Q: The target is a helix-turn-helix transcriptional regulator from Hyphomicrobiales, possibly just one domain: MASDQEKFEKQERAKRLKAARETAGISGPKGVVSASDGQINENVYKGHESGRNGFSVSDGRVYADLFDVSLEWLYLGEGSPTKSKPIARKAKGETEVKELLRQIEGLPEAAIEPLWGLVTFYLPKGDDQSEDSPSRDQSEPASLHRV
The starting minibinder is: SRRERYLRLIGDLIAESREAASSLPPAVRKIAEDVLLYQAELALEAETDDELRDVIDNLSEIWGNIEQIRRAYERAARAANQ

The predicted pose of the binder on its target:
């Protein structure tokens, strides 16, 4: 059974979901279906926006992207509804690391950029520190050392 | 508390991202899992709401990268069957 706190959070998420849709200029659940190119089921969305059914974090990611709001605001009610801007991540050794990634058997060429994007979360942001010790035999960035 | 709510959301985002990565080949999946573990460590060490918000933002980008990788494998598999 859901606790009173869980029921409250479900209702509040629904209110924020509705507000996000309205601010995005989308007229209703049918508009949500159209805006998502049919990816979102109308009846499922109605249950979420009415507060009758809770929505998962996965649903929340989809809605936050569709309505251009921050996930933490939509799901938790914390912070601003405005998304933080993505920061371009530039890291030393991009060419070298991408070459190692290409050694992964069966990796499609189109996966190189997003896989590089994952790897940059381990790398220092423009300071000269950690790349100077790539020395272990798990030298593949695919199995990065803990930093 | 606000910290507890942030940490719960972060945990959910990590779990969902691990599930999204679960269909990837082991080497690529391992990269995704290691990145997610690092974010979990950052969240546990975070002292401010801004640090937790940064982790949430990182997890959004990580999720997007995982989805792009999945699509690349799906596209490659389709082309191989053509």
């Amino acid at each position: 059974m859901a606790s009173d706190q869980e029921k409250f959070e479900k209702q509040e998420r629904a209110k924020r979901l509705k507000a996000a849709r309205e601010t995005a200029g989308i007229s209703g659940p049918k508009g949500v279906v159209s805006a998502s190119d049919g990816q979102i089921n109308e009846n499922v969305y109605k249950g979420h926006e009415s507060g009758r059914n809770g929505f998962s974090v996965s649903d929340g990611r989809v809605y936050a992207d569709l309505f251009d709001v921050s996930l933490e605001w939509l799901y938790l009610g914390e912070g601003s509804p405005t998304k933080s801007k993505p920061i371009a991540r530039k890291a030393k050794g991009e060419t070298e690391v991408k070459e190692l990634l290409r050694q992964i058997e069966g990796l499609p060429e189109a996966a190189i950029e997003p896989l590089w994007g994952l790897v940059t979360f381990y790398l220092p942001k423009g300071d000269d520190q950690s790349e100077d010790s790539p020395s272990r035999d798990q030298s593949e960035p695919a199995s990065l050392h803990r930093v | 508390s606000r910290r507890e709510r942030y940490l719960r959301l972060i945990g959910d985002l990590i779990a969902e991202s691990r599930e999204a990565a679960s269909s990837l080949p082991p080497a690529v999946r391992k990269i995704a899992e290691d990145v997610l573990l690092y974010q979990a460590e950052l969240a546990l060490e975070a002292e401010t709401d801004d640090e937790l918000r940064d982790v949430i933002d990182n997890l959004s980008e990580i999720w997007g990268n995982i989805e792009q990788i999945r699509r690349a494998y799906e596209r490659a598999a389709r082309a191989a069957n053509q």
Where do they meet?

A: Binder helix 1 lies against target Val57, Leu71, Glu72, Tyr75, Leu76 and Glu78. Helices 2 and 3 cover a largely hydrophobic stretch from target Ile104 to Tyr122, and helix 3 also reaches target Arg61 and Glu72. Every structure and effect described here is computed, not measured.

Q: Does binding drop with Leu9Phe/Tyr38Lys/Ile56His?

A: No, it is predicted to climb sharply. In helix 1, Phe9 keeps leucine's contacts with target Val57, Glu72, Tyr75 and Leu76 and adds Leu71. In helix 3, His56 hydrogen-bonds to the backbone of target Glu72, which isoleucine only grazes. Lys38, like tyrosine, rests on target Tyr122. Fuller packing and the new bond plausibly both help, and this candidate becomes the incumbent.

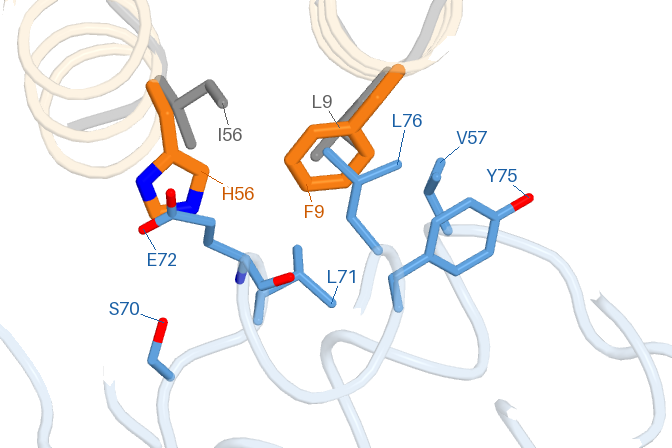
Leu9Phe and Ile56His near target Leu71 and Glu72, with old side chains gray, new ones orange and target residues blue. In every panel, a dashed line is a polar contact in that particular model; the text counts only contacts that most of the models share.

Q: Is Asp34Leu/His56Gly/Trp63Tyr favourable or unfavourable?

A: Strongly unfavourable, as modelled. Leu34 and Tyr63 retain their predecessors' partners, target Tyr122 and Arg61. Gly56 loses hold of target Glu72, as does binder Arg53's salt bridge. Glycine also tends to destabilise helices, making it the likeliest cause.

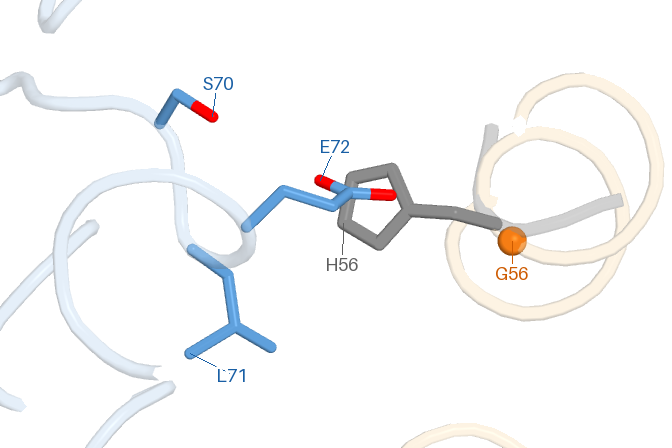
His56Gly beside target Ser70, Leu71 and Glu72.

Q: Does binding get worse or better with Arg2Tyr/Ile66Phe/Ala72Phe?

A: Much worse, most likely. Tyr2 touches target Glu78 but cannot replace arginine's salt bridge. Phe66 stays on target Leu118, while Phe72 adds Pro114 to alanine's contacts with Pro108, Ala110 and Ala111. The lost charge or crowding by the rings could be responsible.

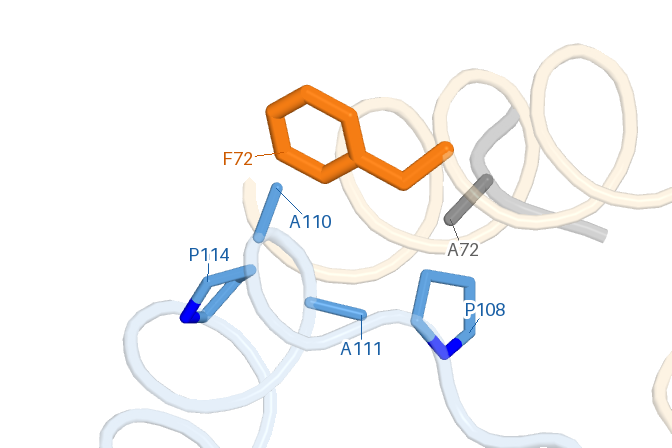
Ala72Phe against target Pro108, Ala110, Ala111 and Pro114.

Q: Judge Asp12Glu/His56Ile/Trp63Leu: does binding fall?

A: Yes, predicted binding falls steeply. Glu12 still meets target Val57, and Leu63 touches Ser58 as well as Arg61. Ile56, whose side chain cannot hydrogen-bond, loses target Glu72, and binder Glu16's salt bridge to Arg61 also disappears.

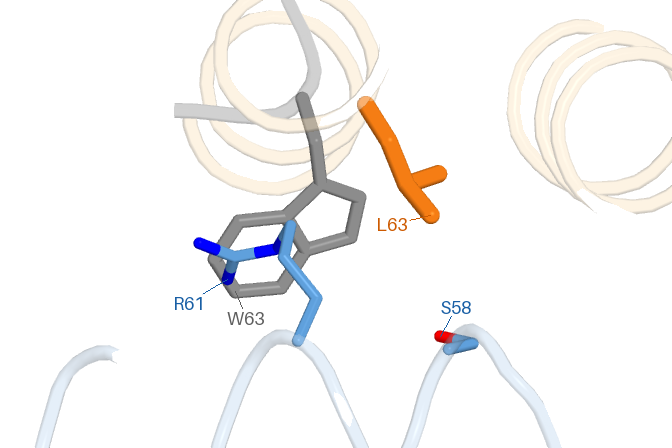
Trp63Leu beside target Ser58 and Arg61.

Q: Is Phe9Leu/Glu16Asp/Trp63Leu favourable?

A: It is predicted to be unfavourable. Asp16 preserves the salt bridge to target Arg61 and hydrogen-bonds to Ser58, while Leu63 stays on Arg61. The smaller Leu9 gives up target Glu72 and Tyr75, suggesting a less well filled patch.

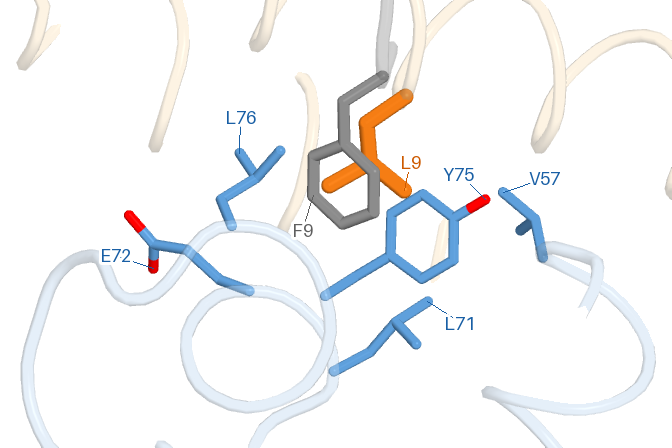
Phe9Leu among target Val57, Leu71, Glu72, Tyr75 and Leu76.

Q: Better or worse with Asp34Leu/Ser60Asp/Trp63Tyr/Asn65Tyr?

A: Better, by prediction. In helix 3, Asp60 forms a salt bridge with target Arg61, which serine hardly reaches. Tyr65 extends asparagine's contacts with target Pro114, Gly117 and Leu118 to Phe121, a natural partner for a ring. Leu34 and Tyr63 remain on target Tyr122 and Arg61. No edit can be credited alone, and all four carry forward in the new incumbent.

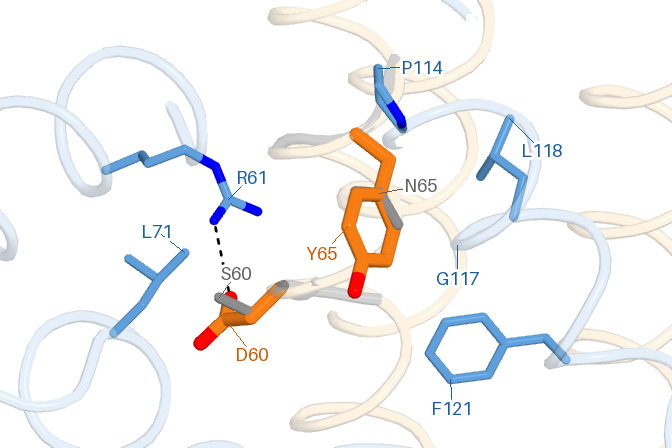
Asn65Tyr and Ser60Asp with target Arg61, Leu118 and Phe121.

Q: Does binding drop with Phe9Ile/His56Ile/Asp60Ala/Tyr63Leu?

A: Yes, heavily in the model. Ile9 retains only target Leu76, and Ile56 trades the Glu72 hydrogen bond for contact with that same leucine. Ala60 touches target Leu71 instead of pairing with Arg61, and Leu63 moves from Arg61 to Ser58. These nonpolar contacts apparently cannot replace what is lost.

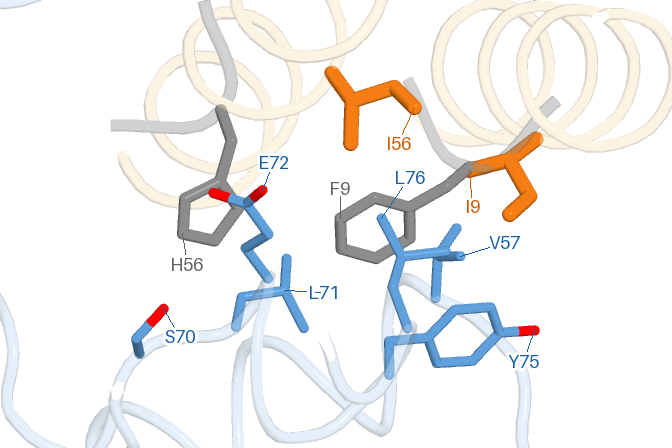
Phe9Ile and His56Ile near target Glu72 and Leu76.

Q: Favourable or unfavourable: Phe9Ile/Leu34Asp/Asp60Ser?

A: Very unfavourable, computationally. Ile9 holds only target Val57 and Leu71, Ser60 drops the Arg61 salt bridge, and Asp34 remains on Tyr122. Binder Arg5 and His56 also lose their hydrogen bonds to the target backbone, so the disruption seems to spread.

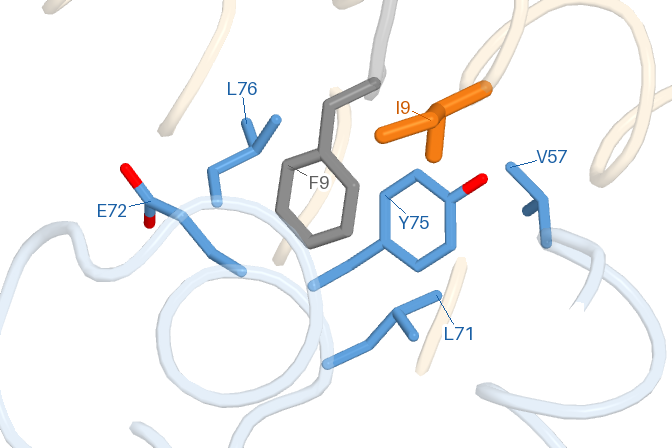
Phe9Ile among target Val57, Leu71, Tyr75 and Leu76.

Q: Which way does binding go with Tyr6Glu/Gln39Tyr/Gln68Leu?

A: Far down, most likely, and the binder shifts position. Tyr6 hydrogen-bonds to target Glu72 and lies against Leu76 and Glu78. Glu6 keeps none of this, perhaps repelled by those acids. Tyr39 settles on target Phe121 and Leu68 adds Pro86, evidently without compensating.

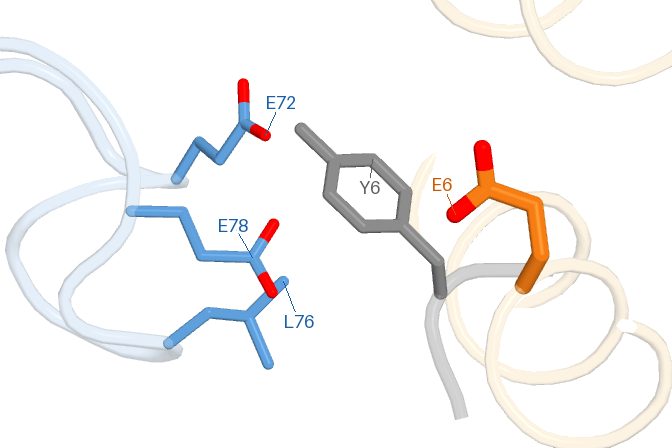
Tyr6Glu beside target Glu72, Leu76 and Glu78.

Q: Judge Phe9Leu/Leu34Asp/Tyr65Asn: does binding weaken?

A: Yes, a large loss is expected. Leu9 lets go of target Leu71 and Glu72, Asp34 only brushes Tyr122, and Asn65 no longer reaches Phe121. Packing thins on both target patches, which probably explains it.

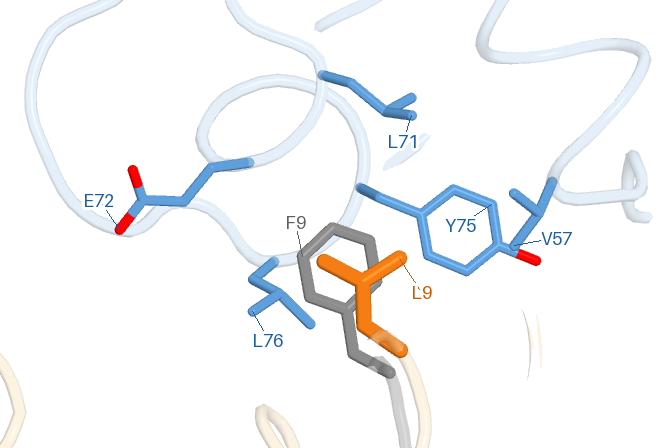
Phe9Leu near target Leu71, Glu72 and Tyr75.

Q: Does Arg2Asp/Asp12Ile/Glu16Ile favour binding?

A: No, it is predicted to be highly unfavourable. Both isoleucines touch target Val57, as the acids do, but Ile16 forfeits the salt bridge to Arg61. Asp2 loses the one to target Glu78, whose charge it now shares. Helix 1 seems to depend on complementary charges.

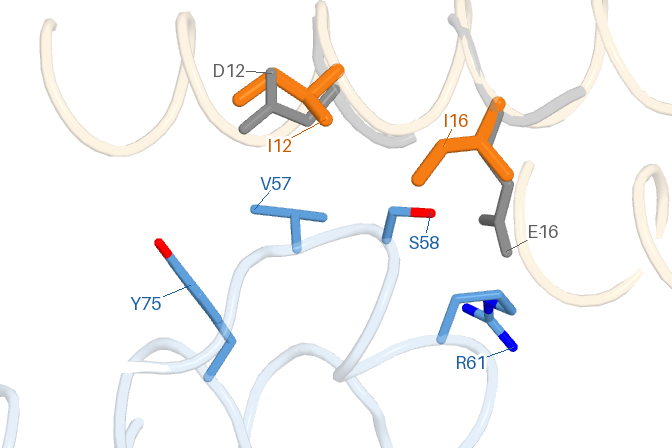
Glu16Ile and Asp12Ile near target Val57, Ser58 and Arg61.

Q: Worse or better with Phe9Met/Glu16Gln/Ile31Met/Leu34Phe?

A: Much worse, in the prediction. Flexible Met9 misses target Val57 and Glu72, and neutral Gln16 reduces the Arg61 salt bridge to a hydrogen bond. In helix 2, Met31 stays on target Leu115, while Phe34, despite its size, scarcely meets Tyr122.

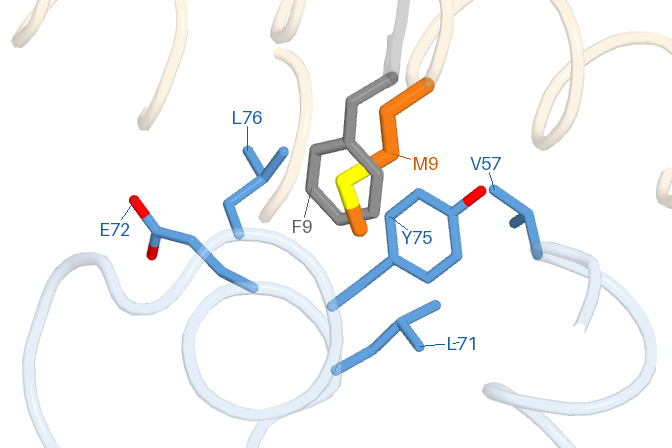
Phe9Met among target Val57, Leu71, Glu72, Tyr75 and Leu76.

Q: Does binding decline with Tyr6Gln/Phe9Leu/Gln39Asp/Tyr65His?

A: Yes, the computed decline is large. Gln6 keeps the hydrogen bond to target Glu72 but not tyrosine's packing. Leu9 loses target Leu71 and Tyr75, and both His65 and Asp39 fall short of Phe121. The larger rings appear to supply coverage that these replacements lack.

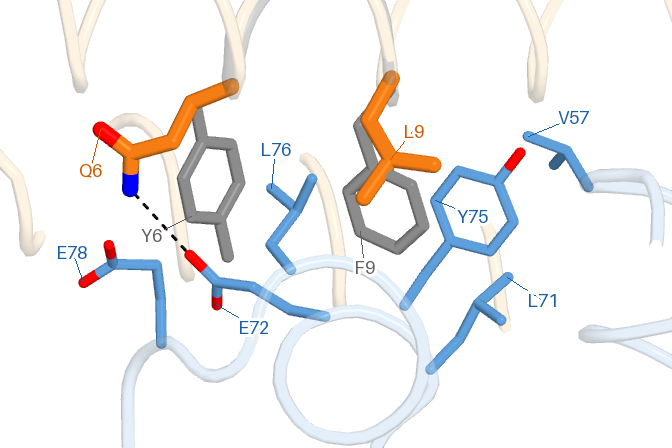
Phe9Leu and Tyr6Gln near target Glu72, Leu76 and Glu78.

Q: Is Phe9Asn/Tyr63Lys/Ile69Tyr/Tyr73Thr favourable or not?

A: Predicted to be severely unfavourable. The model finds no reliable arrangement, so the new contacts are unknown. In the incumbent, Ile69 nestles among target Ala111, Pro114, Leu115 and Leu118, where tyrosine might not fit, and Tyr73 covers Leu107 and Pro108. Polar Asn9 on a greasy patch and Lys63 near target Arg61 could also hurt.

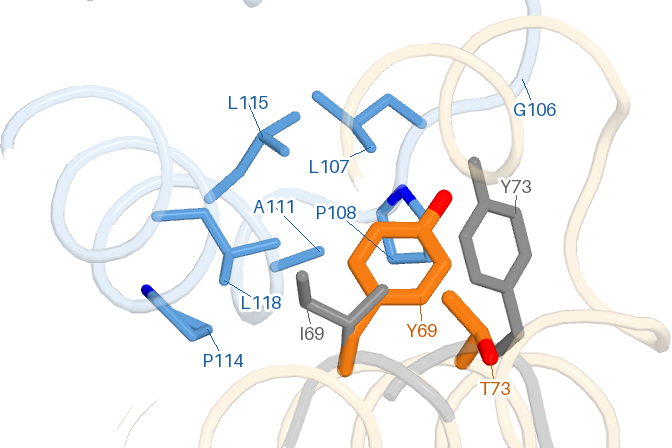
Ile69Tyr and Tyr73Thr, overlaid on the incumbent's pose, near target Leu107, Pro108 and Leu115.

Q: Does binding get better or worse with Leu13Phe/His56Ile/Tyr63Trp?

A: Far worse, most likely. Phe13 reaches beyond target Val57 to Arg61 and Leu71, and Trp63 adds Ser58. Ile56, however, loses the bond to target Glu72, and binder Phe9 slips off that residue too. Extra bulk does not appear to compensate.

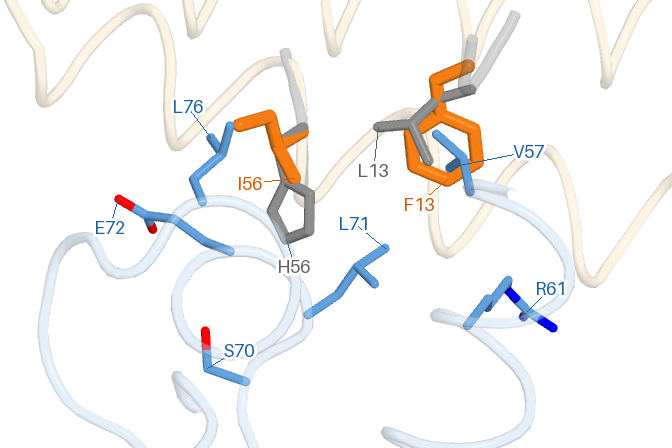
Leu13Phe and His56Ile near target Arg61, Leu71 and Glu72.

Q: Judge Phe9Leu/Ser23Thr/Leu34Asp/His56Ile: does binding drop?

A: Yes, it is predicted to drop sharply, and the binder's placement changes. Leu9 loses target Leu71 and Glu72, while Ile56 touches Glu72 without a hydrogen bond. Asp34 stays on target Tyr122, and loop position 23 has no lasting contact either way, so suspicion falls on positions 9 and 56.

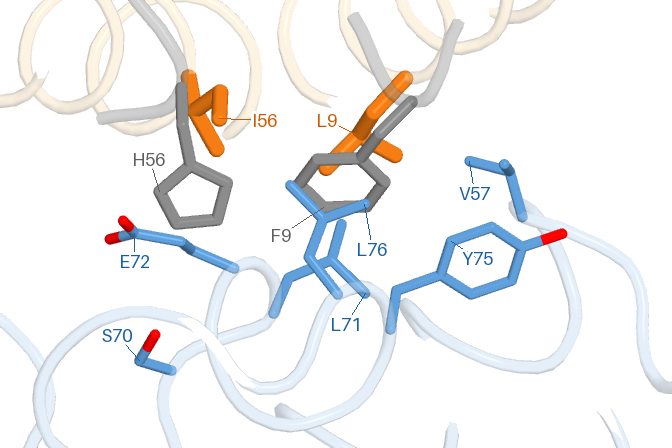
Phe9Leu and His56Ile near target Leu71, Glu72 and Tyr75.

Q: Which design comes out best overall?

A: The incumbent carrying Leu9Phe/Asp34Leu/Tyr38Lys/Ile56His/Ser60Asp/Trp63Tyr/Asn65Tyr, with a confidently modelled interface and far better predicted binding than the start.
Its sequence is: SRRERYLRFIGDLIAESREAASSLPPAVRKIAELVLLKQAELALEAETDDELRDVHDNLDEIYGYIEQIRRAYERAARAANQ

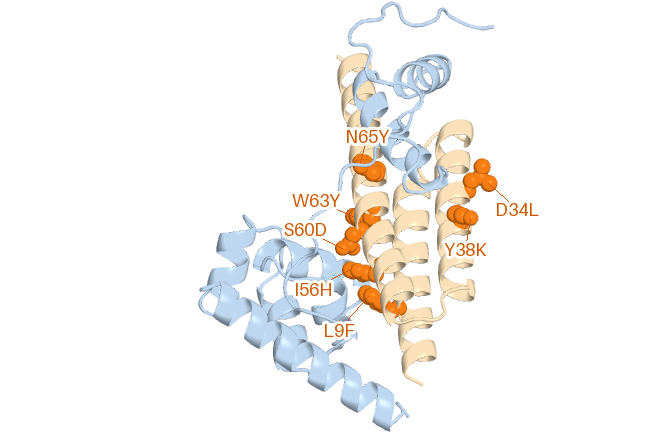
The final complex, target pale blue and binder pale orange, with side chains that differ from the start as orange spheres.

Q: What does this target want from a binder?

A: The predictions favour phenylalanine at binder position 9, covering target Val57, Leu71, Tyr75 and Leu76, with Tyr6 and His56 hydrogen-bonding to target Glu72. Around these they favour complementary charges: binder Arg2 and Arg5 for target Glu78, and acids at 16 and 60 for target Arg61. On the other patch, binder Tyr65 reaches target Phe121, while Ile62, Ile66 and Ile69 present aliphatic side chains to target Leu118 and Tyr73 covers Pro108.

Since the edits come in groups, individual roles remain inferences. The predictions argue against smaller or more flexible residues at binder position 9, glycine or isoleucine at 56, acids at 2 or 6, and neutralising 16 or 60. They also give no support to bulkier rings at 13, 66, 69 or 72, even where those touch more of the target.